Recognition of FlhE by a nanobody

A binding site built largely from beta strands can place charged, polar and greasy side chains next to one another, and a partner must suit them all while repaying the cost of displacing their water. The flagellar protein FlhE of Yersinia enterocolitica poses this problem, here to a nanobody. All structures and binding effects described below are computed, and none has been measured.

The target sequence is: SGSWVADDIGITQSVRGVAISAKPLQSPVALAQDNARIVSISWRYQLMSAAPDGLQVKLCTPTRCMPLEGGSGLSRGLAGEAAATQLTFIYFIAGKGRVNPPLQVINHQVIVNYR

The starting nanobody is: QVQLQESGGGLVQPGSSLRLSCAASGFTFSLYRMHWVRQAPGKGPEWVSIISSIGGRGNYATSVKGRFSISRDNPSKTLYLQMNSLRPEDSAVYYCARDRLLKSGNIPPLSYVDYRGQGTQVTVSS

The predicted pose of the binder on its target:
């Protein structure tokens, strides 16, 4: 068992109705076990200003996604995925038109617990 | 014990550049996102910039974007802020700050900083 931590700056989005994928996160160090599997993920995304109405955020492996409720949490929604996988934050703001102020994600982070 | 020590401040004229440094010790520097925060006299703290734990591009407050550049050197446990085209409104005490690491289980309320240094004064005046 074990864990890894990764973070990056997030995205800026000024329009509704268009999903934007951040740069994928992955373990900064090689995992000792090549068959390790995700048990749970703790996550946080930090915004410059208040979340716009209609913000939907998900965290995805190449095979599936889990929705994120609120700016931080702990979830087993990706349990069973390969622990060495890439994880991508995806941001979407429902509706049409522009967002003012723009959604600016200062940083986002995952802690991946695996076995 | 966590220690953060800023240096590189000074008195400069508008349009000048300064580079601030922050020496970190007492924790595994490469695990933590790091911030710069500033505070002018009579004002509350103002967030300036963040950099990811492994380095690369940073994110910036609107007031400094395009003029300031954050960087880090994880082997030497040092955080930097390059400040160009300085303006009188940039005058403040600048603090190096460590971002809170997430805990297992319940996630605490939004809180960006758990430790900061004693600061370095930057004064921009003609």
């Amino acid at each position: 068992s074990g864990s890894w931590v990764a973070d990056d700056i997030g995205i800026t989005q000024s329009v509704r109705g268009v999903a934007i994928s951040a740069k994928p996160l992955q373990s900064p160090v090689a995992l000792a076990q090549d068959n390790a599997r995700i048990v749970s993920i703790s996550w946080r995304y930090q915004l410059m200003s208040a979340a716009p109405d209609g913000l939907q955020v998900k965290l995805c492996t190449p095979t599936r996604c889990m929705p994120l409720e609120g700016g931080s949490g702990l979830s087993r929604g990706l349990a069973g995925e390969a622990a060495a996988t890439q994880l991508t934050f995806i941001y979407f703001i429902a509706g049409k038109g522009r967002v003012n102020p723009p959604l600016q994600v200062i940083n986002h982070q995952v802690i991946v617990n695996y076995r | 014990q966590v220690q953060l020590q800023e240096s590189g401040g000074g008195l400069v004229q508008p349009g000048s550049s300064l580079r601030l440094s922050c020496a970190a010790s007492g924790f595994t520097f490469s695990l933590y996102r790091m911030h710069w925060v500033r505070q002018a006299p009579g004002k509350g703290p103002e967030w300036v910039s963040i950099i990811s734990s492994i380095g690369g591009r940073g994110n910036y407050a609107t007031s400094v974007k395009g003029r300031f550049s954050i960087s880090r050197d994880n082997p030497s446990k040092t955080l930097y802020l390059q400040m160009n085209s300085l303006r009188p409104e940039d005058s403040a005490v600048y603090y190096c700050a460590r971002d809170r690491l997430l805990k297992s289980g319940n996630i605490p309320p939004l809180s960006y900083v758990d430790y900061r240094g004693q600061g370095t004064q930057v004064t921009v005046s003609s």

Numbering runs sequentially along each chain, not by an antibody scheme. Each round makes one change to the best design so far and is judged against it.

Round 1 makes R33->W in the binder's CDR1, where the arginine's contacts are unknown because the starting design has no reliable pose. The change is predicted to be damaging. The pose stays uncertain and offers no explanation.

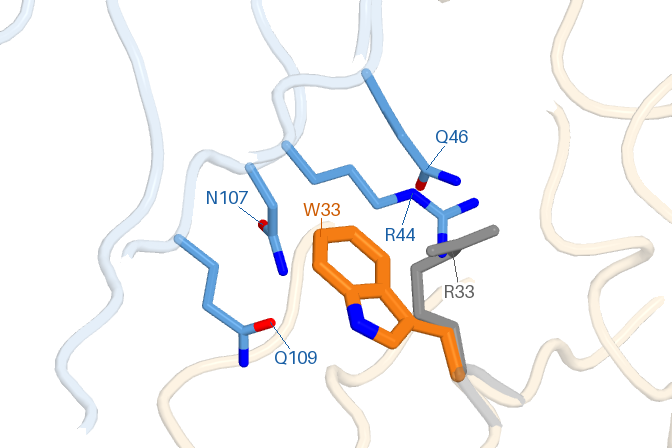
R33->W, with the old binder overlaid on the new pose, shows the old side chain in gray, the new in orange and target R44, Q46, N107 and Q109 in blue. Dashes in these pictures mark polar contacts in a single prediction; only those that persist from model to model count as bonds in the text.

Round 2 tries G58->M in CDR2, again without known contacts. It too is predicted to be damaging, and the binder still cannot be placed with confidence.

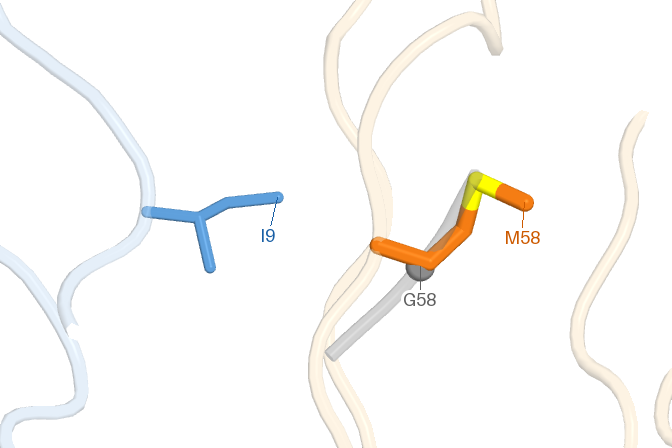
G58->M is overlaid near target I9.

In round 3, Y112->S replaces a CDR3 tyrosine whose partners are likewise unknown. This is predicted to be advantageous and is carried forward. A defined pose emerges, with the serine hydrogen bonded to target Q46. A small hydroxyl side chain may fit where the ring cannot.

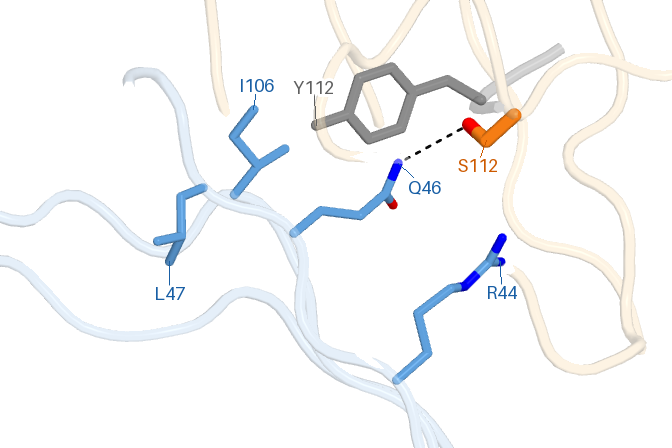
Y112->S is shown with target R44, Q46, L47 and I106.

Round 4 makes G58->Y at a glycine that just grazes target I9. The change is predicted to be severely damaging. The pose becomes uncertain again, suggesting that the loop needs glycine's small size or backbone freedom.

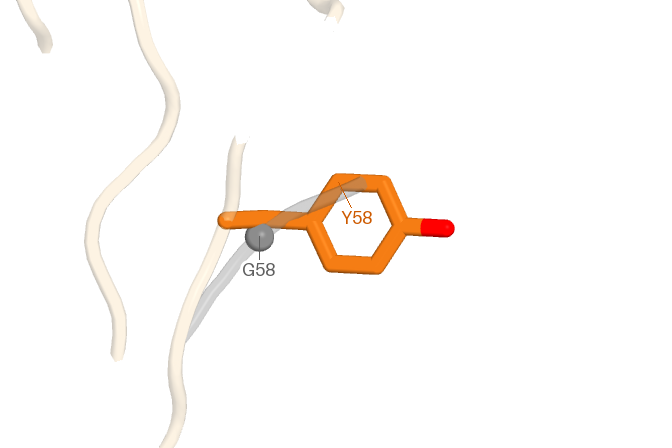
G58->Y is overlaid, with no target residue near enough to draw.

Round 5 brings N106->L to CDR3, where the asparagine brushes target Q46. Leucine is predicted to be tolerated, without net gain, and is not kept. It rests against target Q46 and L47, but hydrogen bonds from binder R33 and N59 disappear, perhaps cancelling the benefit.

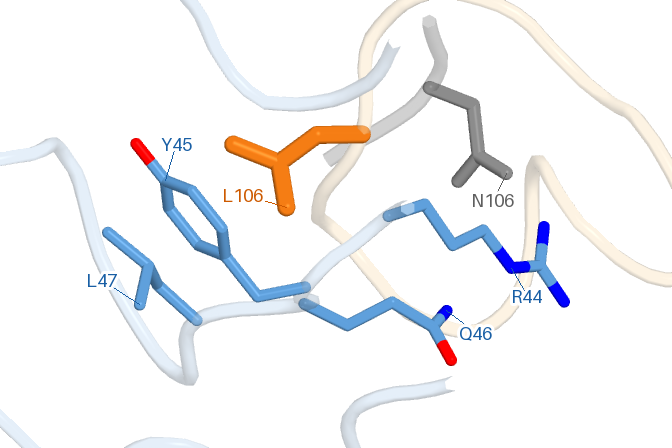
N106->L appears beside target R44, Y45, Q46 and L47.

Round 6 makes G55->R at a CDR2 glycine with no lasting target contact. Predicted to be advantageous, the change is retained. The arginine forms a salt bridge with target D8, lies against K23 and hydrogen bonds to the P24 backbone. Its length and charge probably recruit partners that glycine cannot reach.

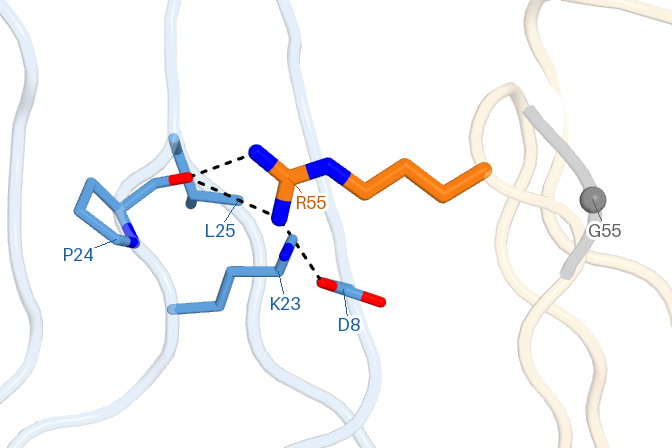
G55->R is shown with target D8, K23, P24 and L25.

In round 7, S104->N alters a CDR3 serine that also lacks a steady partner. It is predicted to be tolerated but no better, so serine stays. The amide hydrogen bonds to target S42, while binder N59 loses its bond to the target I106 backbone. New polar contacts may only repay the bonds and water they displace.

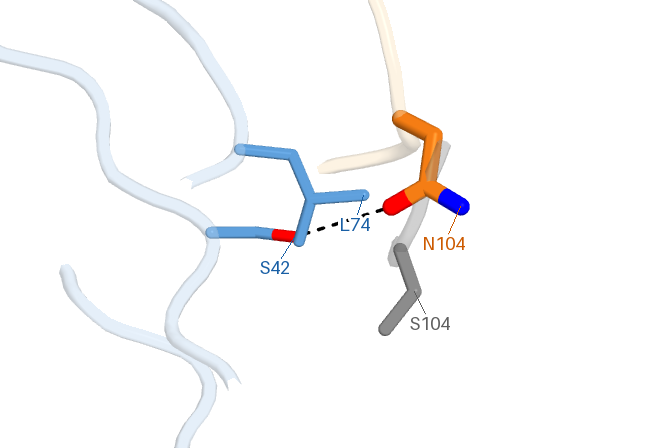
S104->N is overlaid near target S42 and L74.

Round 8 tests S53->R in CDR2, where serine hydrogen bonds to target D7 through both side chain and backbone. The change is predicted to be damaging. Arginine lies against target V5 and D7 and keeps the backbone bond, but forms no salt bridge. Opposite charge alone apparently cannot replace a well-placed hydroxyl.

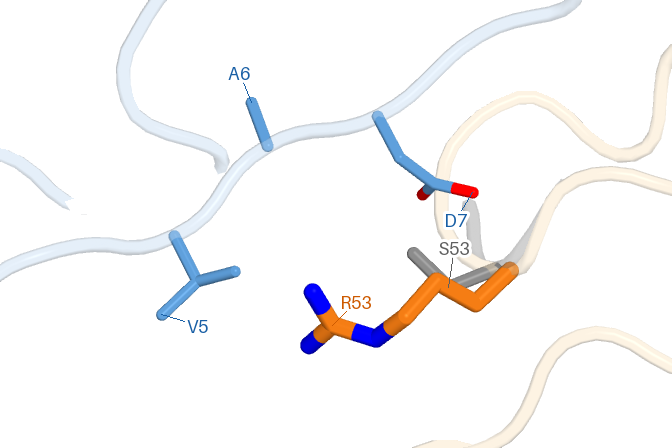
S53->R appears beside target V5, A6 and D7.

Round 9 makes R33->M. The arginine sits against target D7, N107 and Q109 and hydrogen bonds to Q46 and N107, close to the positive charge of target R44. Methionine is predicted to be strongly advantageous and is carried forward. It keeps the packing without the hydrogen bonds, and binder L102 gains a backbone bond to target Q109. Relief of repulsion is a likely reason. Tryptophan, also neutral, fared poorly in the starting design, so a slim, flexible shape may matter too.

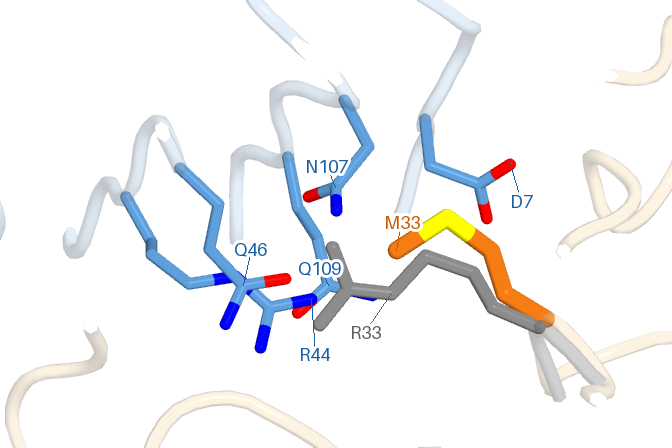
R33->M is shown among target D7, R44, Q46, N107 and Q109.

Round 10 tries S111->L at a CDR3 position with no stable contact. The change is predicted to be tolerated, with little effect, and is set aside. Leucine finds no partner either.

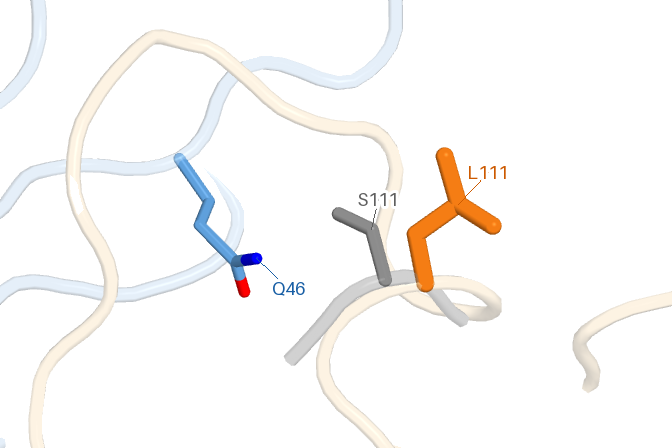
S111->L appears near target Q46.

In round 11, L102->W replaces a CDR3 leucine nestled against target S42, W43, R44, Q109 and I111. Tryptophan is predicted to be tolerated without improvement, so leucine remains. The new residue keeps the packing on target R44 and the backbone bond to Q109, and adds a hydrogen bond to S72, which may offset its narrower packing.

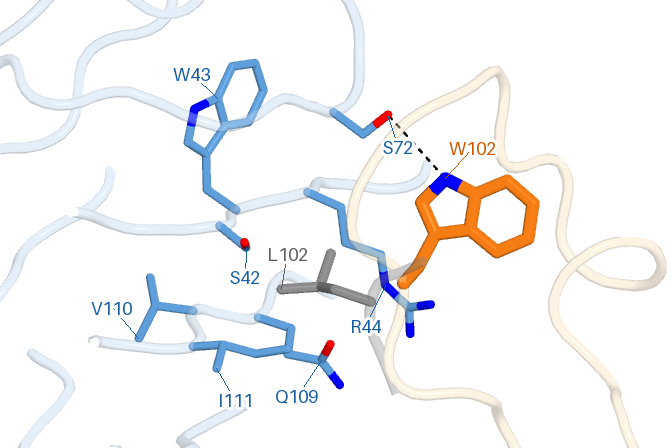
L102->W is shown with target S42, W43, R44, S72, Q109 and I111.

Round 12 makes S53->F at the serine doubly bonded to target D7. This is predicted to be damaging. Like arginine, phenylalanine covers target V5 and D7 but preserves only the backbone bond, again pointing to the value of the hydroxyl.

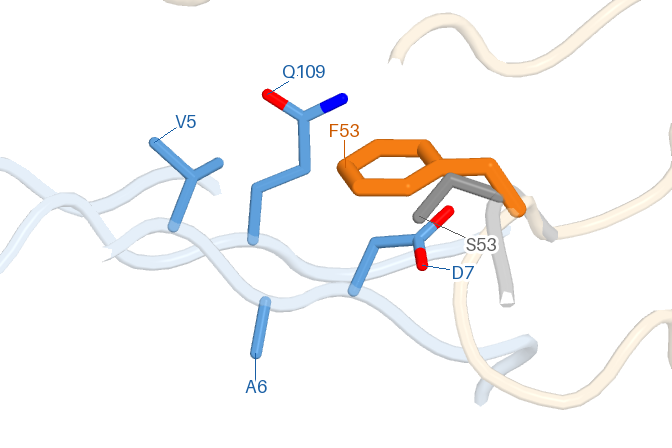
S53->F appears beside target V5, A6, D7 and Q109.

Round 13 tests R55->N at the arginine that engages target D8, K23 and P24. The shorter residue is predicted to be damaging. It offers only a hydrogen bond to D8, probably a poor exchange for a salt bridge and a hold on the neighboring target loop.

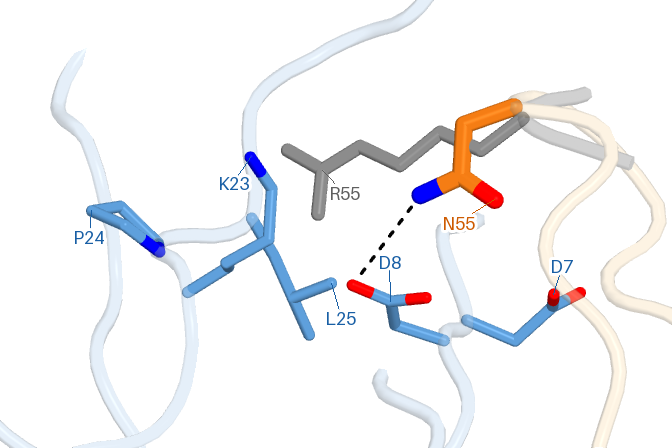
R55->N is shown with target D7, D8, K23, P24 and L25.

Round 14 introduces G58->W where glycine lightly touches target I9. The change is predicted to be severely damaging. Tryptophan makes no more of that contact, and binder N59 loses its packing on I9. All three larger residues tried here fare worse, consistent with a structural role for glycine.

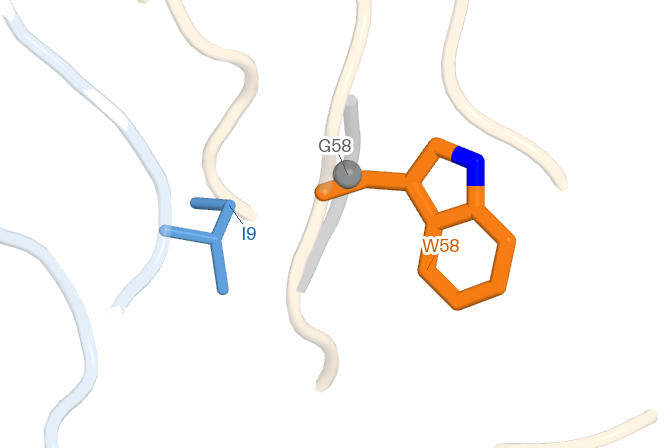
G58->W appears near target I9.

In round 15, R57->D reverses the charge of a CDR2 residue that forms a salt bridge with target D8 and leans on I9. The reversal is predicted to be slightly damaging. Aspartate packs against both, bringing like charges together at D8, but a new salt bridge with target K23 may soften the penalty.

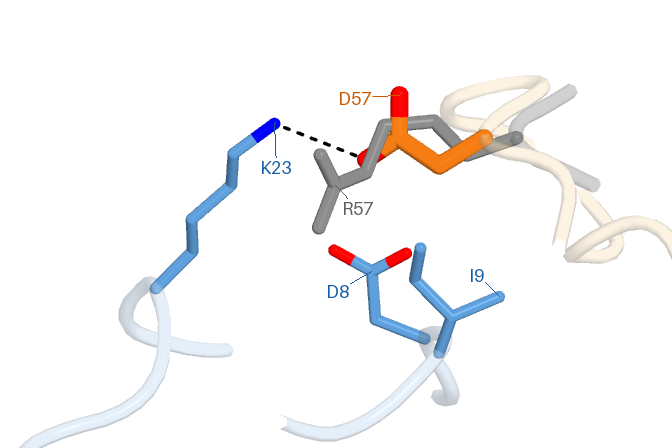
R57->D is shown with target D8, I9 and K23.

Round 16 makes V113->I at a CDR3 valine without a persistent target contact. It is predicted to be tolerated, an essentially neutral change, and is not adopted. Isoleucine is similarly unengaged.

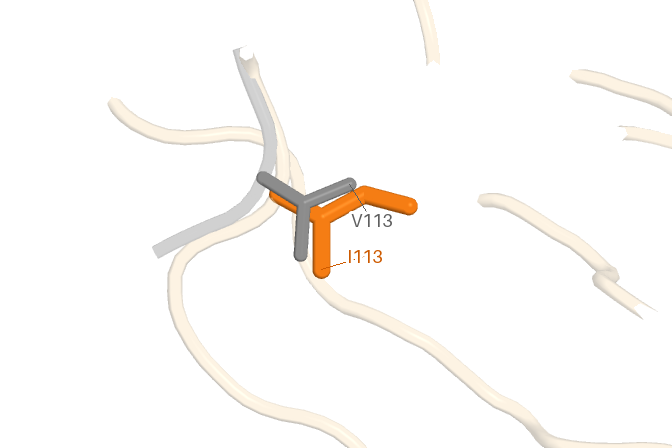
V113->I is shown with no target residue near enough to draw.

Round 17 tries R57->K, keeping the positive charge beside target D8 and I9. Lysine is predicted to be damaging. It still rests on I9 but loses the salt bridge, suggesting that the pairing depends on arginine's broad guanidinium group. Unlike aspartate, it gains no substitute bridge to target K23.

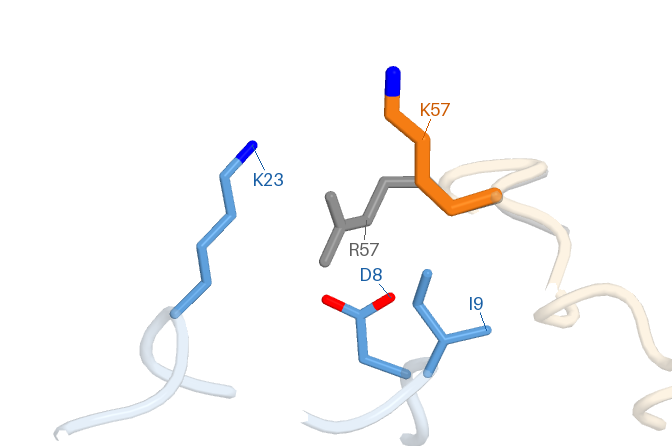
R57->K appears beside target D8, I9 and K23.

Round 18 makes P109->T at a CDR3 proline lying against target I106. The change is predicted to be tolerated, with no advantage, and is not kept. Threonine gives up that contact, though gains elsewhere, including a backbone hydrogen bond from binder K103 to target R44, may compensate.

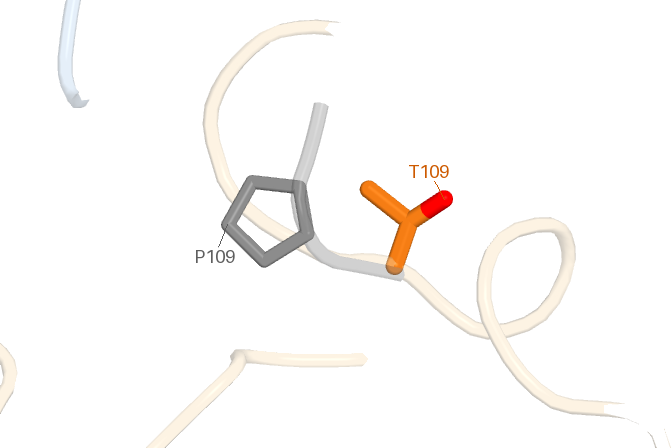
P109->T is overlaid, with no target residue near enough to draw.

The best design overall combines Y112->S, G55->R and R33->M. It has a confidently modelled interface and is predicted to be far better than the start.

Its sequence is: QVQLQESGGGLVQPGSSLRLSCAASGFTFSLYMMHWVRQAPGKGPEWVSIISSIRGRGNYATSVKGRFSISRDNPSKTLYLQMNSLRPEDSAVYYCARDRLLKSGNIPPLSSVDYRGQGTQVTVSS

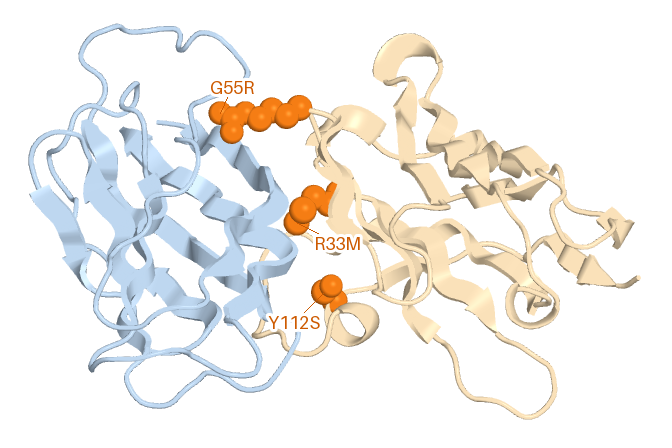
The final complex shows the target in pale blue, the binder in pale orange and the side chains that differ from the start as orange spheres.

The predictions favor a binder whose CDR2 meets the target's acidic pair precisely: serine at 53 for target D7, and arginines at 55 and 57 for target D8. Near target R44, which pairs with binder D99, they favor a neutral, flexible methionine at binder position 33, and a small hydrogen-bonding residue at 112 suits target Q46. Nonpolar packing completes the modelled interface, with binder L102 across the strands and framework W47 against target M48 and I106, although position 102 also accepts tryptophan.

In the binder, the predictions disfavor arginine or tryptophan at 33, bulk at 53, shorter substitutes for either arginine at 55 and 57, tyrosine at 112 and, especially, large residues in place of G58. The changes tried at 104, 106, 109, 111 and 113 make little predicted difference, so an added contact is best weighed against whatever it displaces.